Designing a minibinder for archaeal thioredoxin

The target is a thioredoxin from Archaea.

Target sequence: MNLKQLLIVHKEKFRRKYINALAKANSLTPEQVHAEYKDTVEEYIQDKYMPVEQLTDRIIKTGRPVLLNIRRDRLRDDKCKLCEGNQPNIDEIAKKYQDRIEVIEVAEDRHEGGALYHIIFHEEAEEKKLPLVAVINKGSILKFWAGKTVEPAVIEMYIKKILS

Starting binder: GKLSTEGMTPEEVDKLIAKVNKILAALLEKLAKSGKYTNEQIEIMALNRLVDLKKKYGMTPKVKRQAIREFLDLARDFFVELAFQ

In silico complex, binder last:
């Protein structure tokens, strides 16, 4: 599962849905929407996807395995219990592997965090399942978990596959 | 007369965008309470309303881009709060 390809597919699906909604709302064909609304659609898509494109580039360009942790922002008052319960597991792996891996934490309520969550967990669920934890190598997602705690030994199975 | 944001001060633009955002926030809330739509559908429906508001106020390219970025923040915050209520 390639993160860049997932991002491209997600962006194209959103573009198509947006164009179709404009066509329906204005009684236009898709061609007429393109002629009249192209700039509006592309401006929104550029702004919507730019933060997640930058984060994805960072993940791809690292020369190390990435442990991605998409979670509720630690500073919010409305705590995510599973995020809090899983954080010691992430921290244990971070301590063990040090500079051999890159740990990337992103808040789910940032543009890039929310977008990356939906790109990886692309089911149409109304409720977010936090935390989302993923082991990624050169943009390829080896494994992800959503909405549960993950024991360090389980995470290590995938990190060791990359490092060996 | 045709409305336009050309020549507006930054303060006038900020006030207009705040007004637009209140309209869009009310729409997001109404659509969510209806129970008829996914969050993505609600986002896109509010974007269609923003297109109409851009035309109504004669928004210049700079003001359009600001309105879009403010709406992205609004939508993100709205759907995060909705998911955890």
């Amino acid at each position: 599962m390639n993160l860049k390809q997932l991002l491209i597919v997600h962006k194209e699906k959103f573009r198509r849905k947006y164009i179709n909604a404009l066509a329906k709302a204005n009684s236009l064909t898709p061609e007429q929407v393109h002629a009249e609304y192209k700039d509006t659609v592309e401006e929104y898509i550029q702004d919507k996807y730019m933060p997640v494109e930058q984060l994805t580039d960072r993940i791809i360009k690292t020369g190390r395995p990435v442990l991605l942790n998409i979670r509720r922002d630690r500073l919010r008052d409305d705590k995510c219990k599973l995020c809090e319960g899983n954080q010691p597991n992430i921290d244990e792996i971070a301590k063990k592997y040090q500079d051999r891996i890159e740990v990337i934490e992103v808040a789910e309520d940032r543009h890039e965090g929310g977008a990356l969550y939906h790109i990886i967990f692309h089911e149409e669920a109304e409720e977010k399942k936090l935390p989302l934890v993923a082991v990624i190598n050169k943009g390829s997602i080896l494994k992800f978990w959503a909405g549960k705690t993950v024991e360090p030994a389980v995470i290590e199975m995938y990190i060791k596959k990359i490092l060996s | 007369g045709k409305l336009s944001t050309e020549g507006m001060t930054p303060e006038e633009v900020d006030k207009l965008i705040a007004k637009v955002n209140k309209i869009l926030a009310a729409l997001l809330e109404k659509l969510a309470k209806s129970g008829k739509y996914t969050n993505e559908q609600i986002e896109i429906m509010a974007l269609n309303r923003l297109v109409d508001l851009k035309k109504k106020y004669g928004m210049t390219p700079k003001v359009k881009r600001q309105a879009i970025r403010e709406f992205l923040d609004l939508a993100r915050d709205f759907f995060v709060e909705l998911a955890f209520q």

Every structure and every change in binding described here is a computed prediction, with nothing measured.

1. What happens when E81L replaces a glutamate in the binder's third helix with leucine? Result: the mutant comes out behind the starting design in the prediction. Neither can be placed reliably on the target, so contacts cannot explain the difference. Glu81 stays.

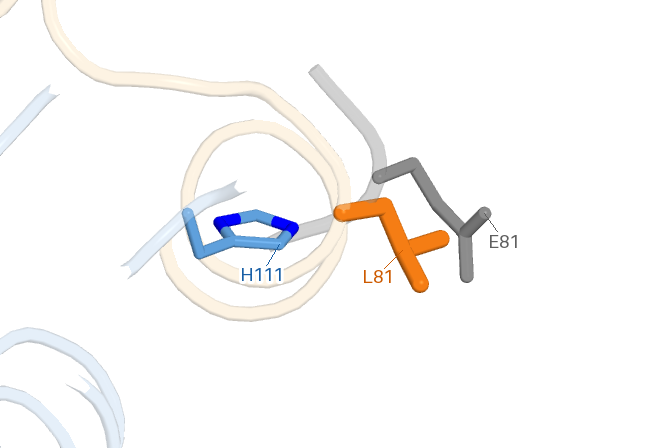
E81L near target His111, with the old binder laid onto the new pose, the old side chain in gray, the new in orange and the target in blue. Dashes in these pictures mark polar contacts in a single prediction; the discussion ignores those that don't recur across predictions.

2. How does N48V, a polar-to-nonpolar edit in the second helix, fare? Result: it gives a far better predicted binder and becomes the best design so far. With Asn48 the binder has no well-defined placement; now it settles with Val48 against Ala21 and Leu22 on a target helix. A compact hydrophobic side chain probably suits this patch better than an amide, which needs hydrogen-bond partners when buried.

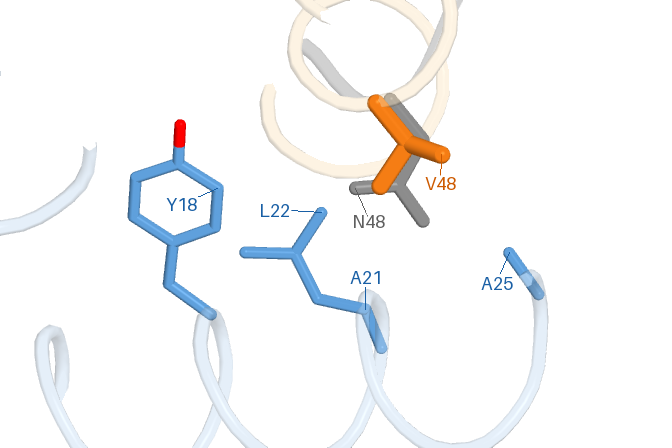
N48V with target Tyr18, Ala21, Leu22 and Ala25.

3. Does R76H, in the third helix, make a difference? Result: the prediction is about level with the best design so far, and the edit is not kept. Binder Arg76 lies against target His111 and hydrogen-bonds to it. His76 touches target Arg110 and His111 and bonds to the backbone of Asp109, apparently an even trade.

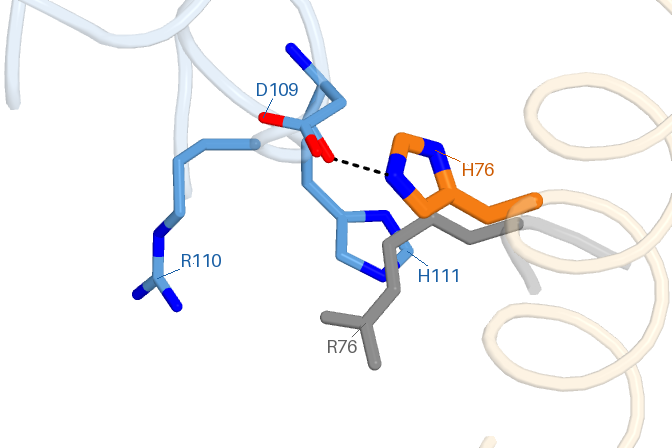
R76H with target Asp109, Arg110 and His111.

4. What does a longer nonpolar side chain do in V48M? Result: this mutant falls far behind in the prediction, so Val48 stays. Methionine still meets target Ala21 and Leu22, but the binder shifts. Its Val51 leaves target Leu22, and its Phe84 leaves target Arg76 and Asp78. The extra length seems to disturb how the whole binder sits.

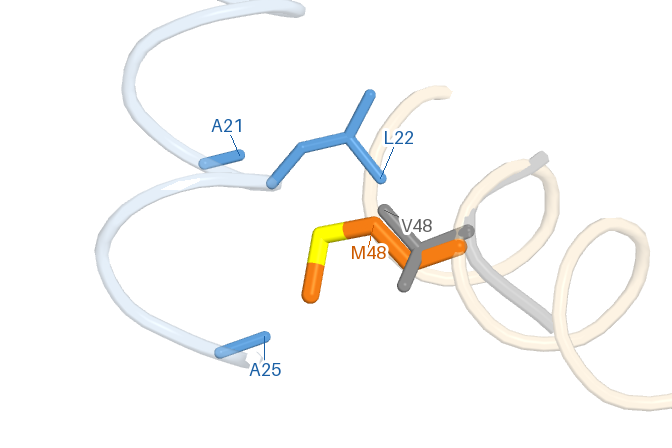
V48M with target Ala21, Leu22 and Ala25.

5. What if E43L and V48Y in the second helix join R76S in the third? Result: the mutant is a far poorer predicted binder and is dropped. It no longer has a reliable placement. Beforehand, binder Glu43 touches target Phe14, hydrogen-bonds to Tyr44 and forms a salt bridge with Lys48. Leucine cannot make those polar links, tyrosine may crowd the valine's site, and serine may fall short of target His111, but the three effects cannot be separated here.

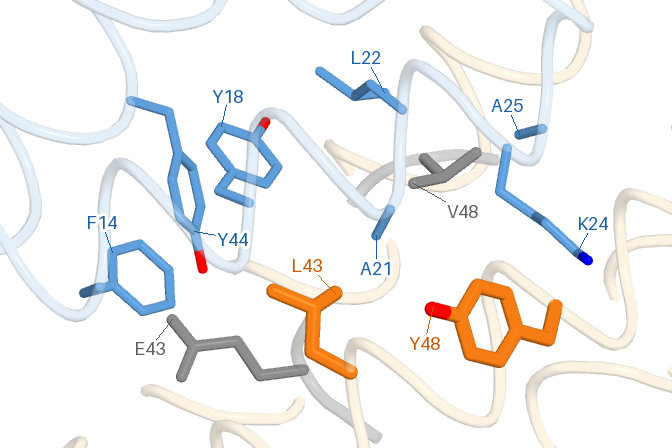
E43L and V48Y with target residues including Phe14, Ala21, Leu22 and Tyr44.

6. How does the second helix respond to a positive charge from I44K? Result: the prediction puts it far behind, and Ile44 stays. The isoleucine rests against target Phe14, Lys17 and Tyr18, whereas the lysine mutant cannot be positioned with confidence. A charge is probably a poor substitute for a hydrophobic side chain beside these two rings.

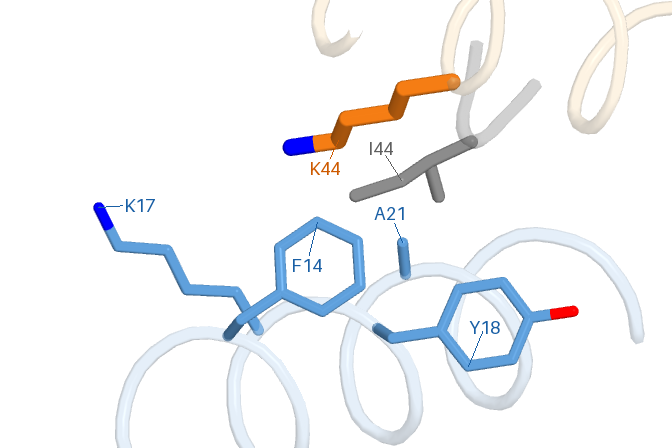
I44K with target Phe14, Lys17, Tyr18 and Ala21.

7. What comes of F84Y, which adds a hydroxyl near the end of the third helix? Result: it comes out ahead in the prediction and joins N48V in the best design so far. Phe84 lies against the target's loop residues Arg72, Arg76 and Asp78. Tyr84 keeps both arginine contacts and hydrogen-bonds to target Arg72 and Glu108. These bonds plausibly outweigh a lost salt bridge between binder Lys55 and target Glu36, and the approach of binder Glu40 to the like-charged target Glu124.

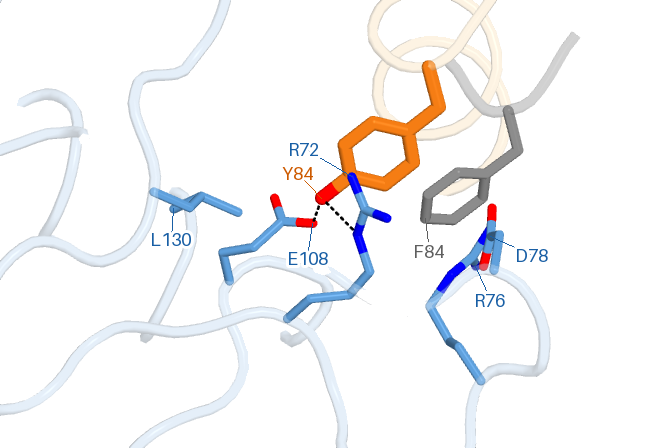
F84Y with target Arg72, Arg76, Asp78 and Glu108.

8. How do A26P, N39D and F71L, one in each helix, act together? Result: they make a far poorer predicted binder, and none is kept. Binder positions 26 and 39 have no lasting target contact before or after. Phe71 touches target Tyr44, which Leu71 fails to hold, and binder Arg65 loses its salt bridge to target Asp47. The missing ring may matter, but so may a helix-breaking proline.

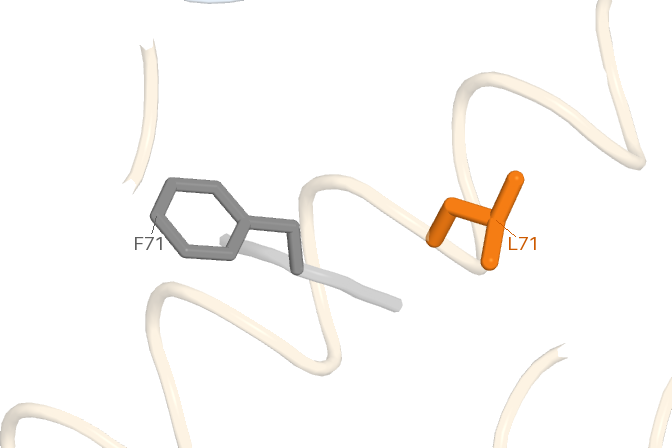
F71L, with the old binder laid onto the new pose and no target residue near enough to draw.

9. What about a negative charge in the second helix, through I44E? Result: the mutant lands far behind in the prediction and is set aside. Of the isoleucine's target partners, Glu44 keeps only Lys17, giving up Phe14 and Tyr18. New contacts elsewhere do not compensate. Since both charges fare badly here, hydrophobic contact with the rings is probably what counts.

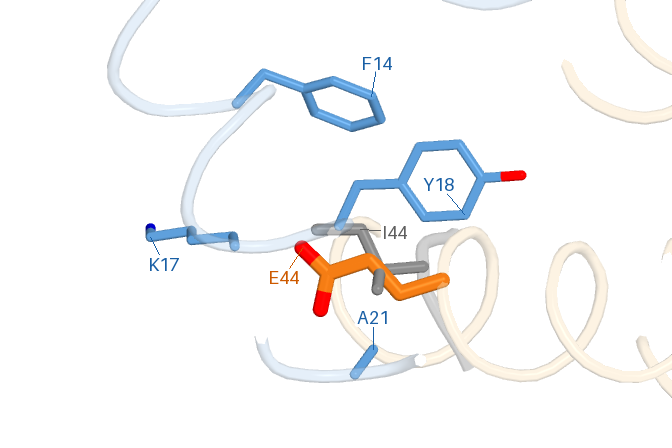
I44E with target Phe14, Lys17, Tyr18 and Ala21.

10. Where does K55M in the second helix, with L72E and E81Y in the third, leave the design? Result: far behind in the prediction, so all three are dropped. Met55 only grazes target Tyr37, to which Lys55 hydrogen-bonds. Leu72 nestles against target Tyr44, Asp47 and Lys48, while Glu72 brings a negative charge beside that aspartate. Tyr81 forfeits the salt bridge from Glu81 to target Arg76. Any of these could contribute.

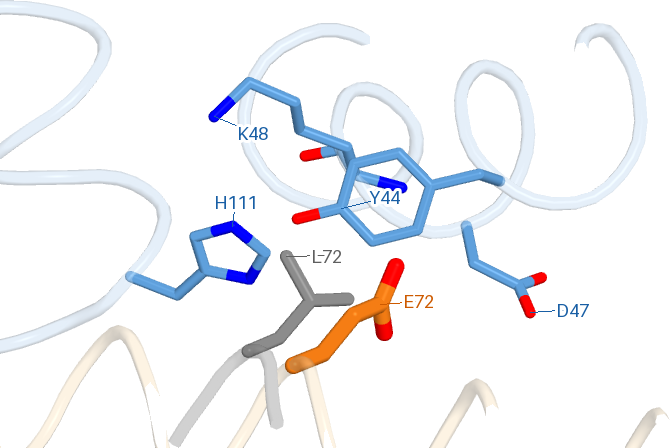
L72E with target Tyr44, Asp47, Lys48 and His111.

11. What follows from R65L, L72Y and R76E, all in the third helix? Result: this is a much poorer predicted binder, and it is not carried forward. Leu65 lacks the arginine's salt bridge to target Asp47, and Tyr72 trades contact with that aspartate for target His111. Glu76 still bonds to His111 but loses target Asp109 and Arg110. Binder Ile68 also leaves Asp47, so a looser hold on that helix is one possible cause.

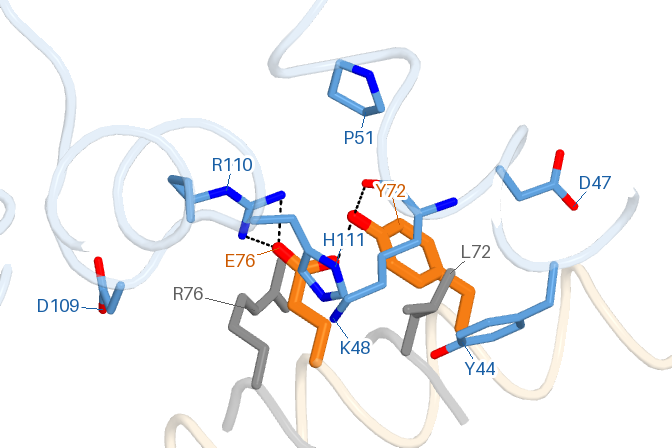
L72Y and R76E with target residues including Tyr44, Asp47, Lys48 and His111.

12. Does an aromatic ring from N39Y, in the second helix, change anything? Result: the mutant roughly ties in the prediction, and Asn39 stays. Tyr39 reaches target Glu126, whereas the asparagine has no persistent partner, but the salt bridge from binder Arg65 to target Asp47 disappears. An added contact need not be a net gain.

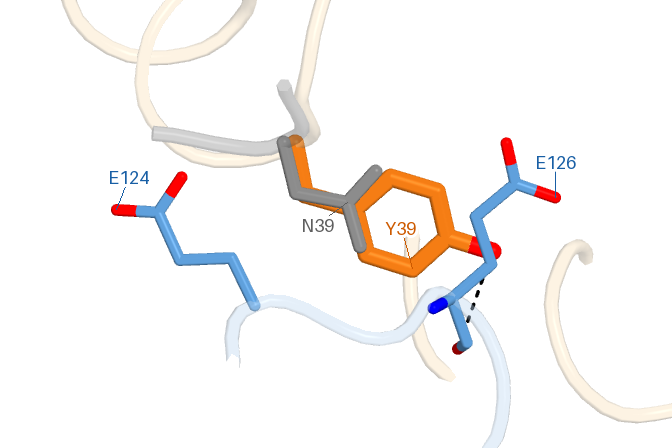
N39Y with target Glu124 and Glu126.

13. What is the effect of shortening a second-helix side chain with E43A? Result: the mutant trails by a wide margin in the prediction, so the glutamate remains. Alanine cannot reproduce its bonds to target Tyr44 and Lys48, offers less surface to Phe14, and leaves the binder without a dependable placement. This single edit suggests that binder Glu43 is an anchor.

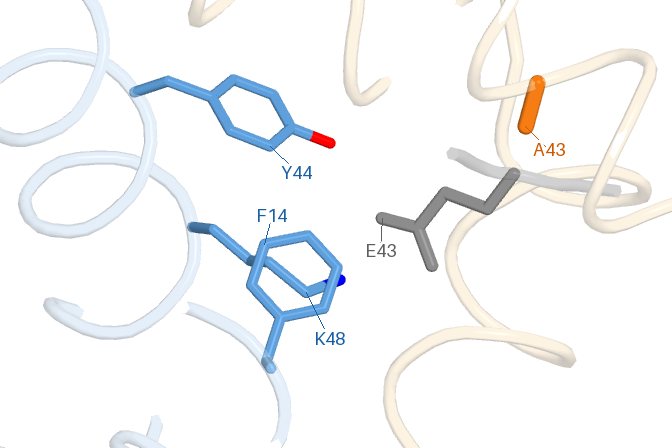
E43A with target Phe14, Tyr44 and Lys48.

14. How do L47A and K54M in the second helix fare alongside R76H in the third? Result: the mutant is a better predicted binder and becomes the best design so far. Ala47 gives up the leucine's contact with target Phe14, keeps Tyr18 and Tyr44, and gains a backbone hydrogen bond to Tyr18. Met54 rests on target Thr40, which Lys54 only brushes. His76 stays on the target's Asp109 to His111 loop. Elsewhere, binder Arg65 gains a hydrogen bond to target Gln46, while binder Tyr84 loses its bond to target Arg72. R76H alone is about neutral in mutant 3, which hints at the other two edits, though neither is tested separately.

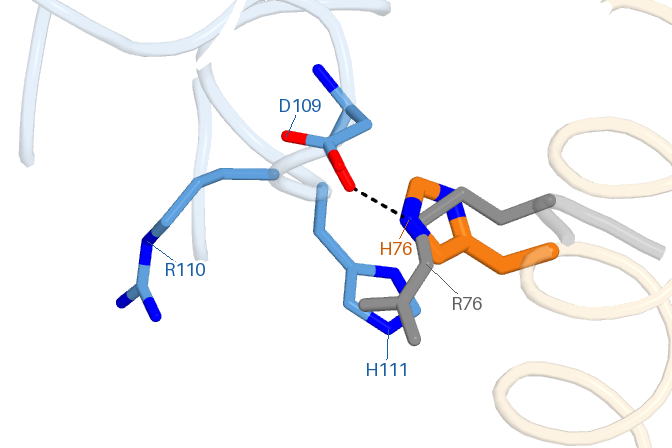
R76H with target Asp109, Arg110 and His111.

15. What do L28M, Q41E and P61K, spread over the three helices, bring? Result: the prediction is essentially unchanged, and the edits are not kept. Binder positions 28 and 41 make no sustained target contact in either form. Lys61 just skims target Glu43, where Pro61 has no stable partner. All three seem peripheral to the interface.

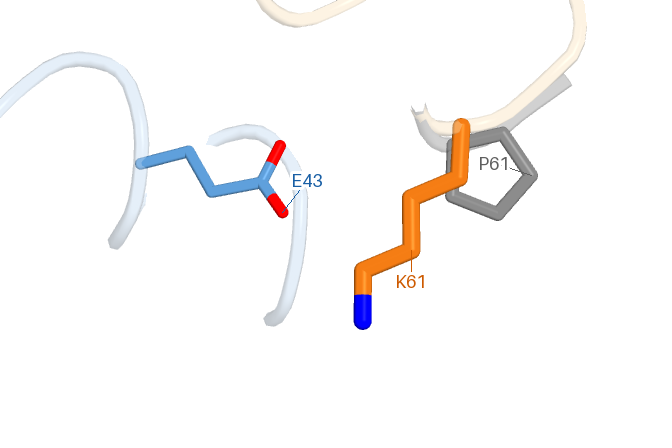
P61K with target Glu43.

16. How does A47K, putting a long, charged side chain in the second helix, turn out? Result: it yields a far poorer predicted binder, and Ala47 stays. The alanine sits against target Tyr18 and Tyr44, but with lysine the binder's placement becomes uncertain. The site probably cannot accommodate the length, the charge or both.

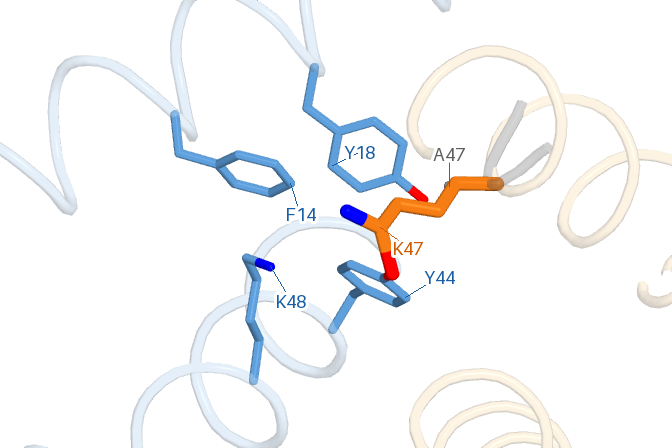
A47K with target Phe14, Tyr18, Tyr44 and Lys48.

The best design overall is mutant 14, which carries L47A, N48V, K54M, R76H and F84Y and comes out far ahead of the start in the prediction.

Final binder: GKLSTEGMTPEEVDKLIAKVNKILAALLEKLAKSGKYTNEQIEIMAAVRLVDLMKKYGMTPKVKRQAIREFLDLAHDFFVELAYQ

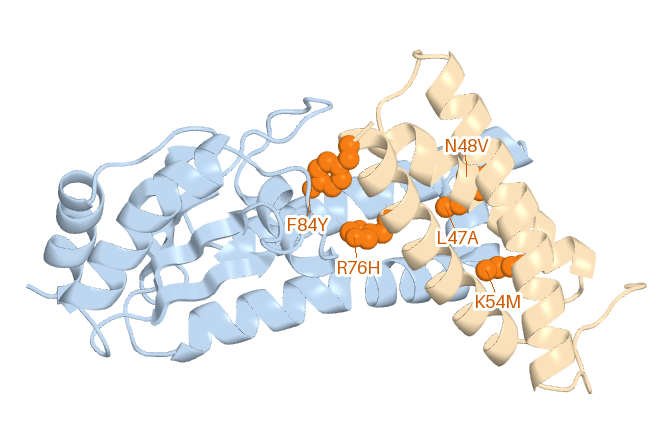
The final complex, with the target in pale blue, the binder in pale orange and side chains that differ from the start as orange spheres.

What does this target want from a binder? On the binder's second helix, the predictions favor compact nonpolar side chains: Ile44 against target Phe14 and Tyr18, Val48 against target Ala21 and Leu22, and Ala47 against target Tyr18 and Tyr44. Beside them they favor a glutamate at binder position 43, bonded to target Tyr44 and Lys48. On the third helix, they favor tyrosine at 84 for the target's charged loop residues and accept either arginine or histidine at 76.

Support for binder Met54, Arg65, Phe71 and Leu72, which line the target helix from Thr40 to Lys48, comes only from combined edits, as does the choice of alanine over leucine at 47. The predictions argue most clearly against a charge at binder position 44, lysine at 47, asparagine or the longer methionine at 48, and removal of the glutamate at 43.